# Nanobody substitutions against a TfoX N-terminal domain-containing protein

The nanobody covers a largely helical surface of a TfoX N-terminal domain-containing protein from Alphaproteobacteria. Alanines, a leucine and an isoleucine form a nonpolar patch there, bordered by arginines and acidic residues. All structures and outcomes described here are computed, and none has been tested experimentally.

Target: MDDAAIQDLFEGIGQVRTRRMFSGCGVFVGDACFALALRGELYLKVDAASEALFRAAGSTPFTYSRQGREVSLAFWRLPDEALDEPDAAARWGRIALDAARRAKAAKHKPARRPAGRVSAGRASRR

Starting nanobody: QVQLVESGGGVVQPGRSLRLSCAASGSIFSIYLMGWYRQAPGKQRELVASILSLNGKTNYADSVKGRFTISRDNSKNTMYLQMNSLKPEDTAVYYCYAYAEVRVRPGVYVYDQYWGQGTQVTVSS

A model of the two together, with the target as the first chain:
């Protein structure tokens, strides 16, 4: 999937950017990677809070074999329903963006307070 | 703030039925998924059933297929689990679950998961 197709798909989120990552590219809003384009498929960022939703939509994580072991990324296939109507992809993309922002907040450690763990209820940075 | 309140749990004999209810309230703008999880003592919490709000798609654990039915009343933000032909193996605390878009401030919305406090279901002679 090329960059123009990615931007068209997520138009309802606003301006997205792509960067080479892994064997494909990452899709960003600001510094939050909310999707990956891998092997012609799109995968959305998933965390513990959103995992049940993606399972219910019939999605599965990107998985690859490493030294005989199955390894899964925290990026799950774009649900088929995301392509059914104009705003569906944007809704799924915003869900993924929130998961990506929770993941970044959990890793970021401001000098005076822990990120993510005490930021429940913090507004989206968009 | 979002609250999920379960009701309908209890003690029943094997082969009988129970109907669980979960009412969602608070600053909810959209619910995208509702479901039931359960946890027996010493075991991990497992999915029992879920219903996707957009298209009504349901999912069930293999152990409950054909016996349990999840349904939803969108007009009341209420979900139900009809549990028929109950077995001792169904004994657990049942938790209501939702993934929802919630207004945290005027014009500010977030997507997150929410859990109820649970209701006990006990199936024994």
């Amino acid at each position: 999937m090329d960059d123009a197709a990615i931007q068209d798909l997520f138009e309802g989120i606003g301006q997205v950017r792509t960067r080479r990552m892994f064997s494909g590219c990452g899709v960003f809003v600001g510094d939050a990677c909310f999707a990956l384009a891998l092997r012609g498929e799109l995968y959305l960022k998933v965390d513990a809070a959103s995992e049940a939703l993606f399972r219910a939509a019939g999605s599965t994580p990107f998985t690859y074999s490493r030294q005989g072991r199955e390894v899964s990324l925290a990026f799950w296939r774009l649900p088929d329903e995301a392509l059914d109507e104009p705003d569906a992809a944007a809704r799924w993309g915003r869900i993924a963006l929130d998961a990506a922002r929770r993941a970044k907040a959990a890793k970021h450690k401001p000098a005076r307070r822990p990120a993510g763990r005490v930021s429940a209820g913090r507004a989206s940075r968009r | 703030q979002v609250q999920l309140v379960e009701s309908g749990g209890g003690v029943v004999q094997p082969g009988r039925s129970l109907r669980l209810s979960c009412a969602a309230s608070g600053s909810i703008f959209s619910i995208y998924l509702m479901g039931w999880y359960r946890q027996a003592p010493g075991k991990q919490r497992e999915l029992v059933a879920s219903i996707l709000s957009l298209n009504g798609k349901t999912n069930y654990a293999d152990s409950v297929k054909g016996r349990f039915t999840i349904s939803r009343d969108n007009s009341k933000n209420t979900m139900y689990l009809q549990m028929n032909s109950l077995k001792p193996e169904d004994t657990a605390v049942y938790y209501c679950y939702a993934y929802a878009e919630v207004r945290v401030r005027p014009g500010v919305y977030v997507y997150d998961q929410y859990w109820g406090q649970g209701t006990q279901v006990t199936v024994s002679s």

Numbering runs sequentially along each chain, without an antibody scheme. Each mutant is compared with the parent, the best design up to that point.

## L33->Y

L33->Y in CDR1 is predicted to be harmful. The leucine lies against target A52, L53 and A56, whereas the mutant cannot be placed reliably. A tyrosine ring is probably too bulky for this close fit.

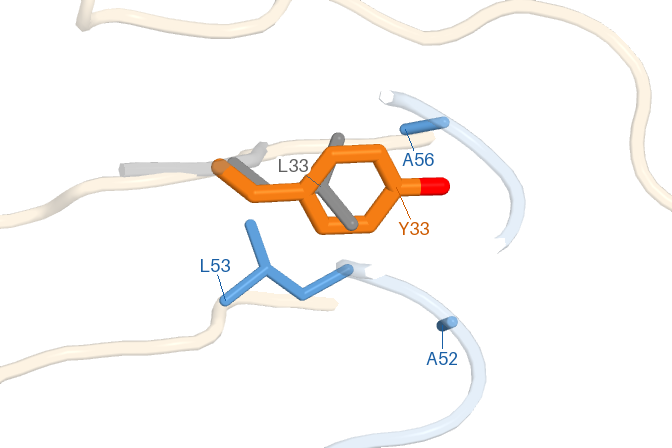
L33->Y beside target A52, L53 and A56, with the old side chain gray, the new one orange and target residues blue. The close-ups each come from a single predicted structure, whose polar contacts are dashed; some don't hold up in repeat predictions, and the text doesn't count them.

## L52->V

L52->V in CDR2 leaves predicted binding about the same. The contact moves from target A57 to A56, and binder K57 settles against A57. The pose shifts, losing hydrogen bonds from binder Y99 to target R102 and from the Y111 backbone to target D98. Gains and losses may cancel, and the parent keeps leucine.

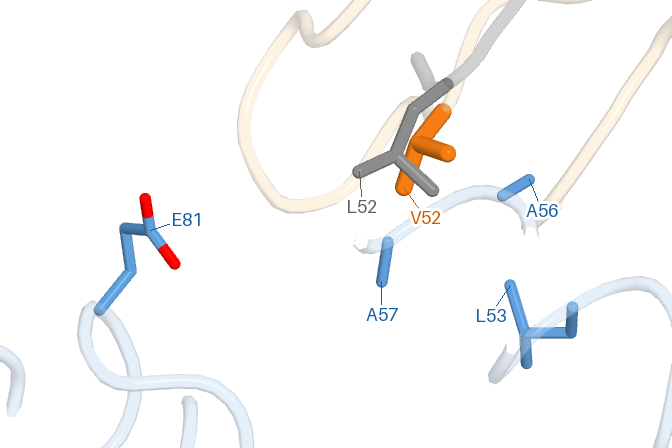
L52->V with target L53, A56, A57 and E81.

## N59->D

With N59->D in CDR2, predicted binding is weaker. Asparagine hydrogen-bonds to the backbone of target A56, while the mutant's position is uncertain. Aspartate cannot donate that bond and would likely face a carbonyl oxygen with a negative charge.

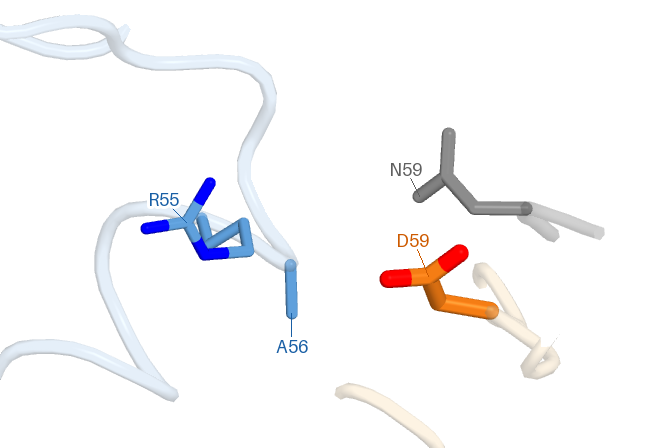
N59->D with target R55 and A56.

## K57->S

K57->S in CDR2 comes out behind in the prediction. The lysine only grazes target A56, A57 and G58, yet serine leaves no dependable binding arrangement. Such light contacts do not explain the loss.

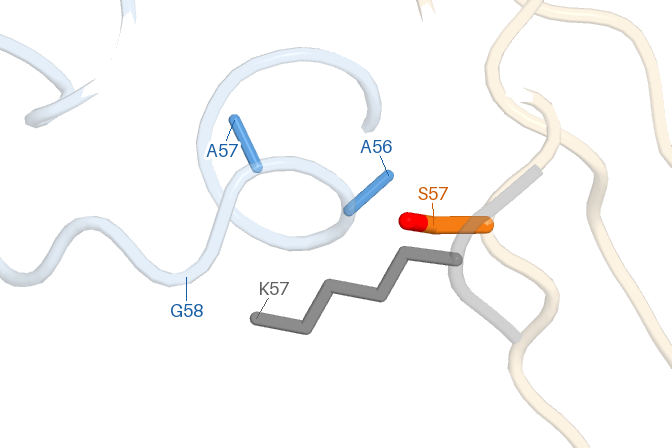
K57->S with target A56, A57 and G58.

## Y97->R

Y97->R, at the base of CDR3, is predicted to bind much worse. Tyrosine rests on target A52 and hydrogen-bonds to the A49 backbone. The mutant has no well-defined placement, perhaps because a flexible, charged side chain suits this alanine surface poorly.

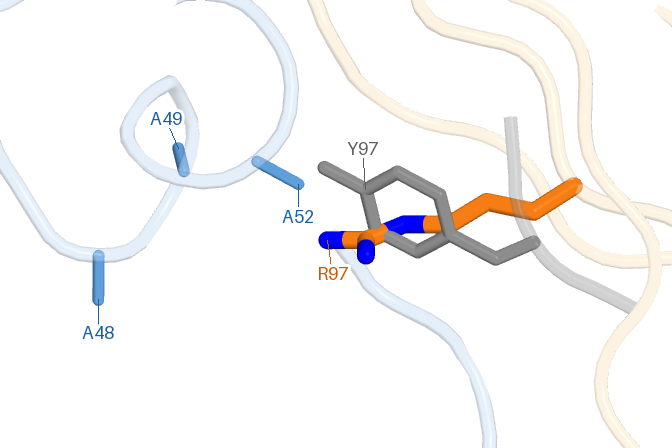
Y97->R with target A48, A49 and A52.

## L52->H

L52->H is predicted to be very harmful. Leucine's contact with target A57 gives way to an uncertain complex. Since valine is tolerated, the site seems to prefer an aliphatic group to a rigid polar ring.

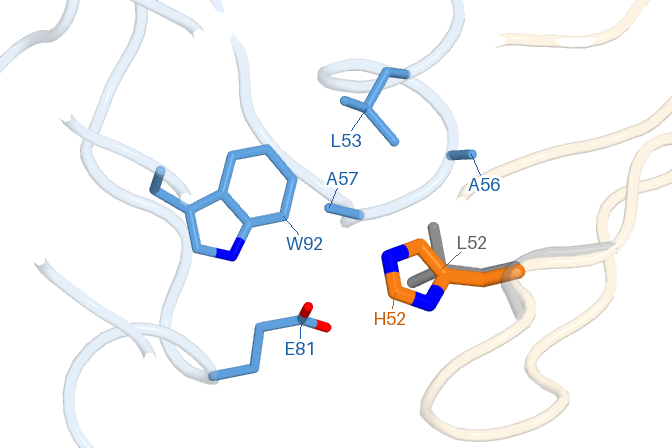
L52->H laid onto the parent's pose, with target L53, A56, A57, E81 and W92.

## Y97->N

Predicted binding is weaker with Y97->N, and the nanobody cannot be positioned with confidence. Asparagine can donate a hydrogen bond, but is probably too short to both cover target A52 and reach the A49 backbone.

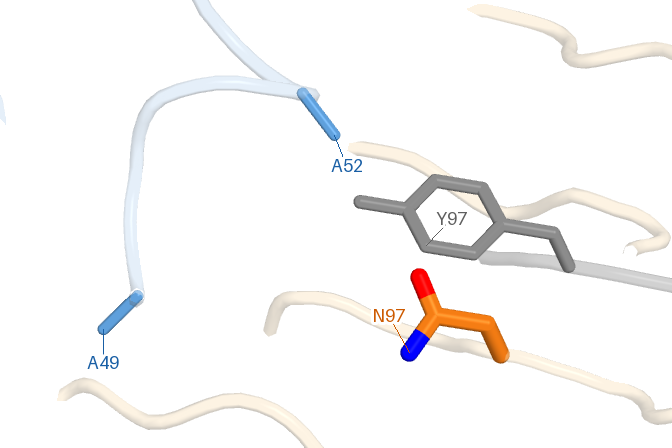
Y97->N with target A49 and A52.

## Y97->F

Y97->F comes out far behind in the prediction. The ring that covers target A52 remains, but the hydroxyl is gone and no reliable arrangement emerges. The hydrogen bond to the target's A49 backbone therefore looks important, with tyrosine supplying both the donor and the reach.

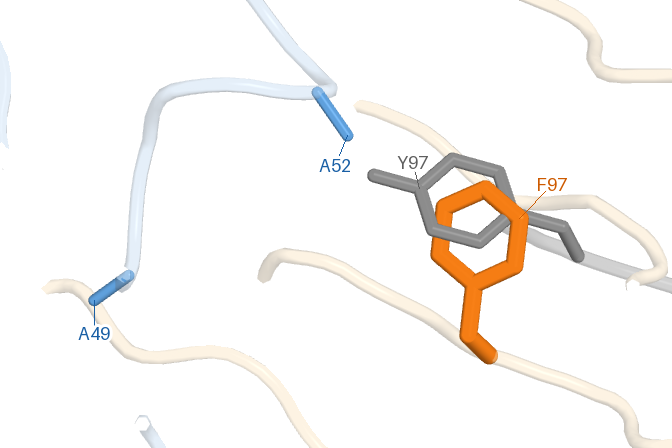
Y97->F with target A49 and A52.

## Y99->R

Y99->R in CDR3 is predicted to bind far worse. Tyrosine nestles among target A49, S50, L53 and I95 and hydrogen-bonds to R102. The mutant's placement is unresolved; arginine would presumably bury a charge in a mostly nonpolar site, near the like-charged R102.

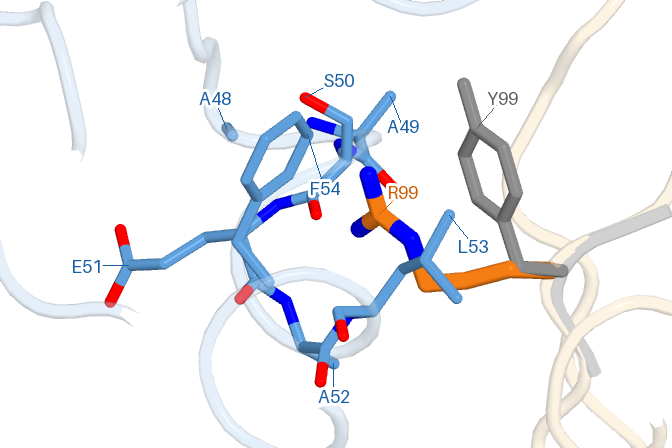
Y99->R laid onto the parent's pose, with target A48 through F54.

## Y111->I

Y111->I in CDR3 is predicted to be harmful. Tyrosine spreads over target R94, I95 and D98, while its backbone bonds to D98 and R102. Isoleucine yields no trustworthy complex, possibly because it covers less surface and holds that backbone less well.

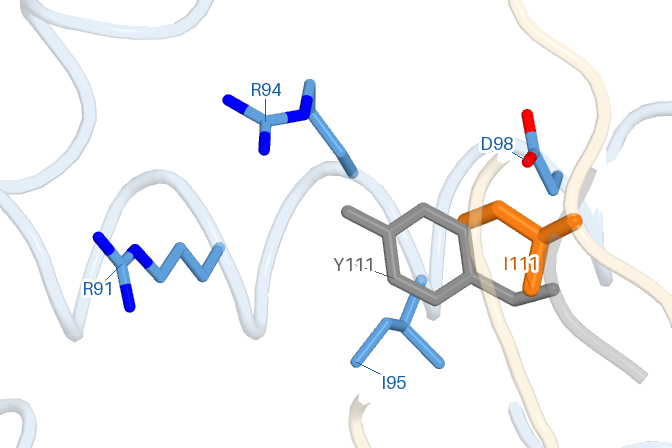
Y111->I with target R91, R94, I95 and D98.

## Y99->F

With Y99->F, predicted binding is much stronger. The ring still contacts target A49, S50, L53 and I95, but the hydrogen bond to R102 disappears. The pose shifts, and binder D112 forms a salt bridge with R102. Removing the hydroxyl plausibly frees that arginine for a better partner. This mutant becomes the parent.

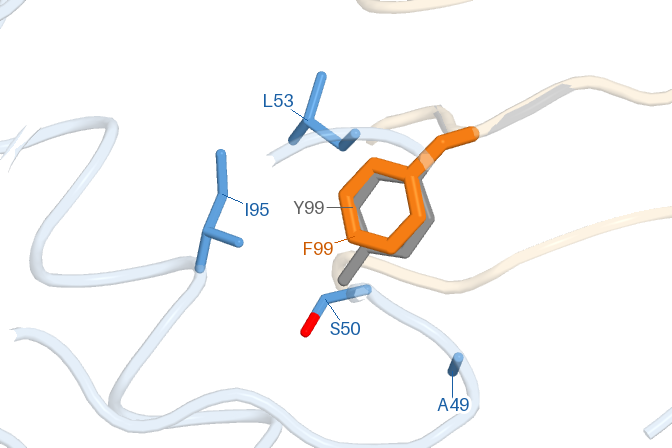
Y99->F with target A49, S50, L53 and I95, the old binder laid onto the new pose.

## N55->H

N55->H in CDR2 is predicted to be harmless, but brings no gain. In this parent, asparagine only brushes target E81; histidine, in a different pose, brushes D84. Neither seems to contribute much, and asparagine stays.

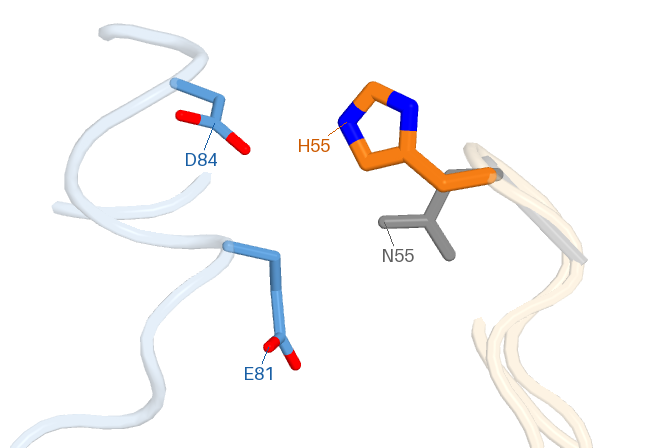
N55->H with target E81 and D84, the old binder laid onto the new pose.

## L54->G

L54->G in CDR2 is predicted to bind worse. Leucine lightly touches target E81 and R91, and glycine makes no lasting contact. The pose shifts, bringing binder Y111 against R91, but apparently without compensating. Glycine may also loosen the loop.

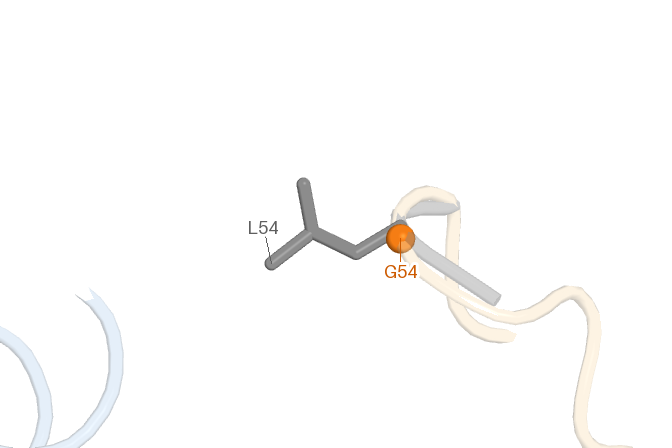
L54->G, with the old binder laid onto the new pose and no target residue near enough to draw.

## F99->Q

F99->Q is predicted to be very harmful. The ring's fit against target A49, S50, L53 and I95 is replaced by an ill-defined complex. As with arginine, a flexible polar side chain seems a poor substitute for an aromatic one.

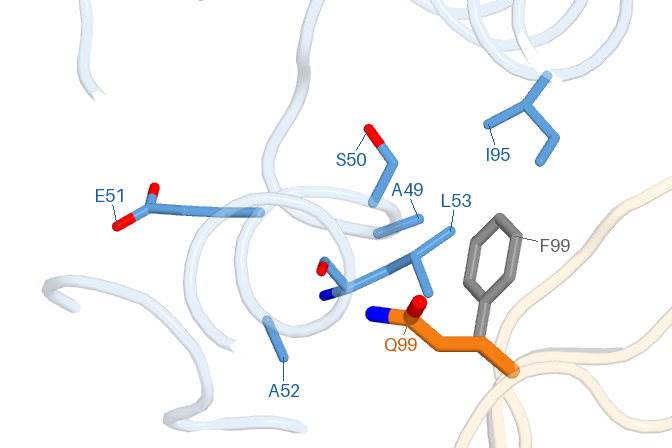
F99->Q laid onto the parent's pose, with target A49 through L53 and I95.

## Y111->L

Predicted binding is far weaker with Y111->L. In this parent, tyrosine lies on target R94 and I95 and hydrogen-bonds to R94. Leucine touches I95 and D98 and keeps the backbone bond to R102, but loses R94 and the backbone bond to D98. As the pose shifts, binder Y97 loses its bond to target A49, and binder D112 its salt bridge. Tyrosine thus appears to steady much of CDR3.

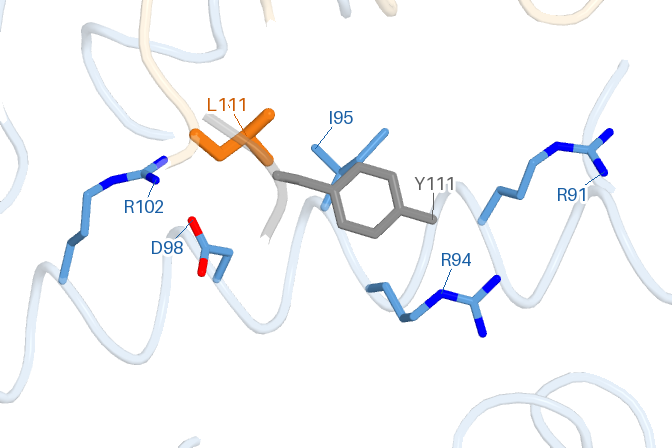
Y111->L with target R91, R94, I95, D98 and R102.

## F29->R

F29->R in CDR1 comes out ahead in the prediction. Phenylalanine has no persistent target contact, and arginine sits near target R94, a like charge that would ordinarily repel it. Binder L54 now rests on target E81, but the contacts do not clearly explain the gain. The substitution joins Y99->F in the parent.

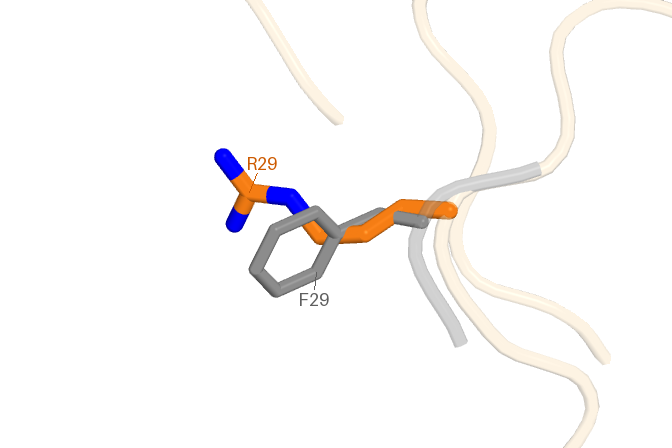
F29->R, with no target residue near enough to draw.

## Y32->Q

Y32->Q in CDR1 is predicted to be helpful. Tyrosine leans on target R91 in this parent, whereas glutamine lies against L53. Binder D112 also packs against its salt-bridge partner, target R102. The slimmer side chain may let the surfaces settle closer, and it is carried forward.

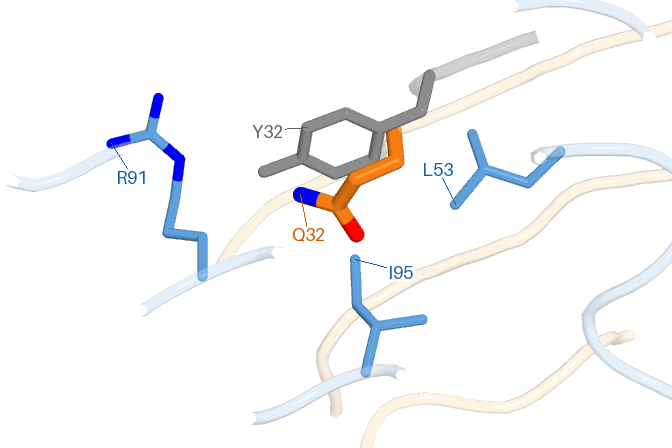
Y32->Q with target L53, R91 and I95.

## The best design

The best design carries F29->R/Y32->Q/Y99->F. It is predicted to bind far better than the starting nanobody, with a confidently modelled interface.

Final nanobody: QVQLVESGGGVVQPGRSLRLSCAASGSIRSIQLMGWYRQAPGKQRELVASILSLNGKTNYADSVKGRFTISRDNSKNTMYLQMNSLKPEDTAVYYCYAFAEVRVRPGVYVYDQYWGQGTQVTVSS

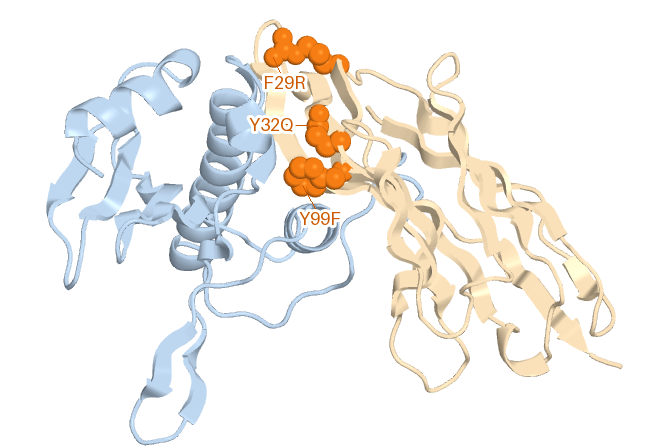
The final complex, with the target pale blue, the binder pale orange and the side chains that differ from the start as orange spheres.

## What this target wants from a binder

On the nonpolar patch, the predictions favor phenylalanine at binder position 99 against target L53 and I95, leucine at 33, and leucine or valine at 52 beside target A56 and A57. Position 97 calls for tyrosine, whose hydroxyl reaches the target's A49 backbone.

Along the charged border, they favor binder Y111 across target R94 and I95, with its backbone bonded to D98 and R102. Binder E101 and D112 form salt bridges with target R94 and R102, though neither is tested by substitution. Glutamine at binder position 32 is preferred, as is arginine at 29, for less clear reasons.

The predictions argue against flexible polar or charged residues at binder positions 97 and 99, losing the hydroxyl at 97, tyrosine at 33, histidine at 52, and aliphatic replacements at 111. In CDR2, they also disfavor aspartate at 59 and trimming L54 or K57, however marginal those two side chains look.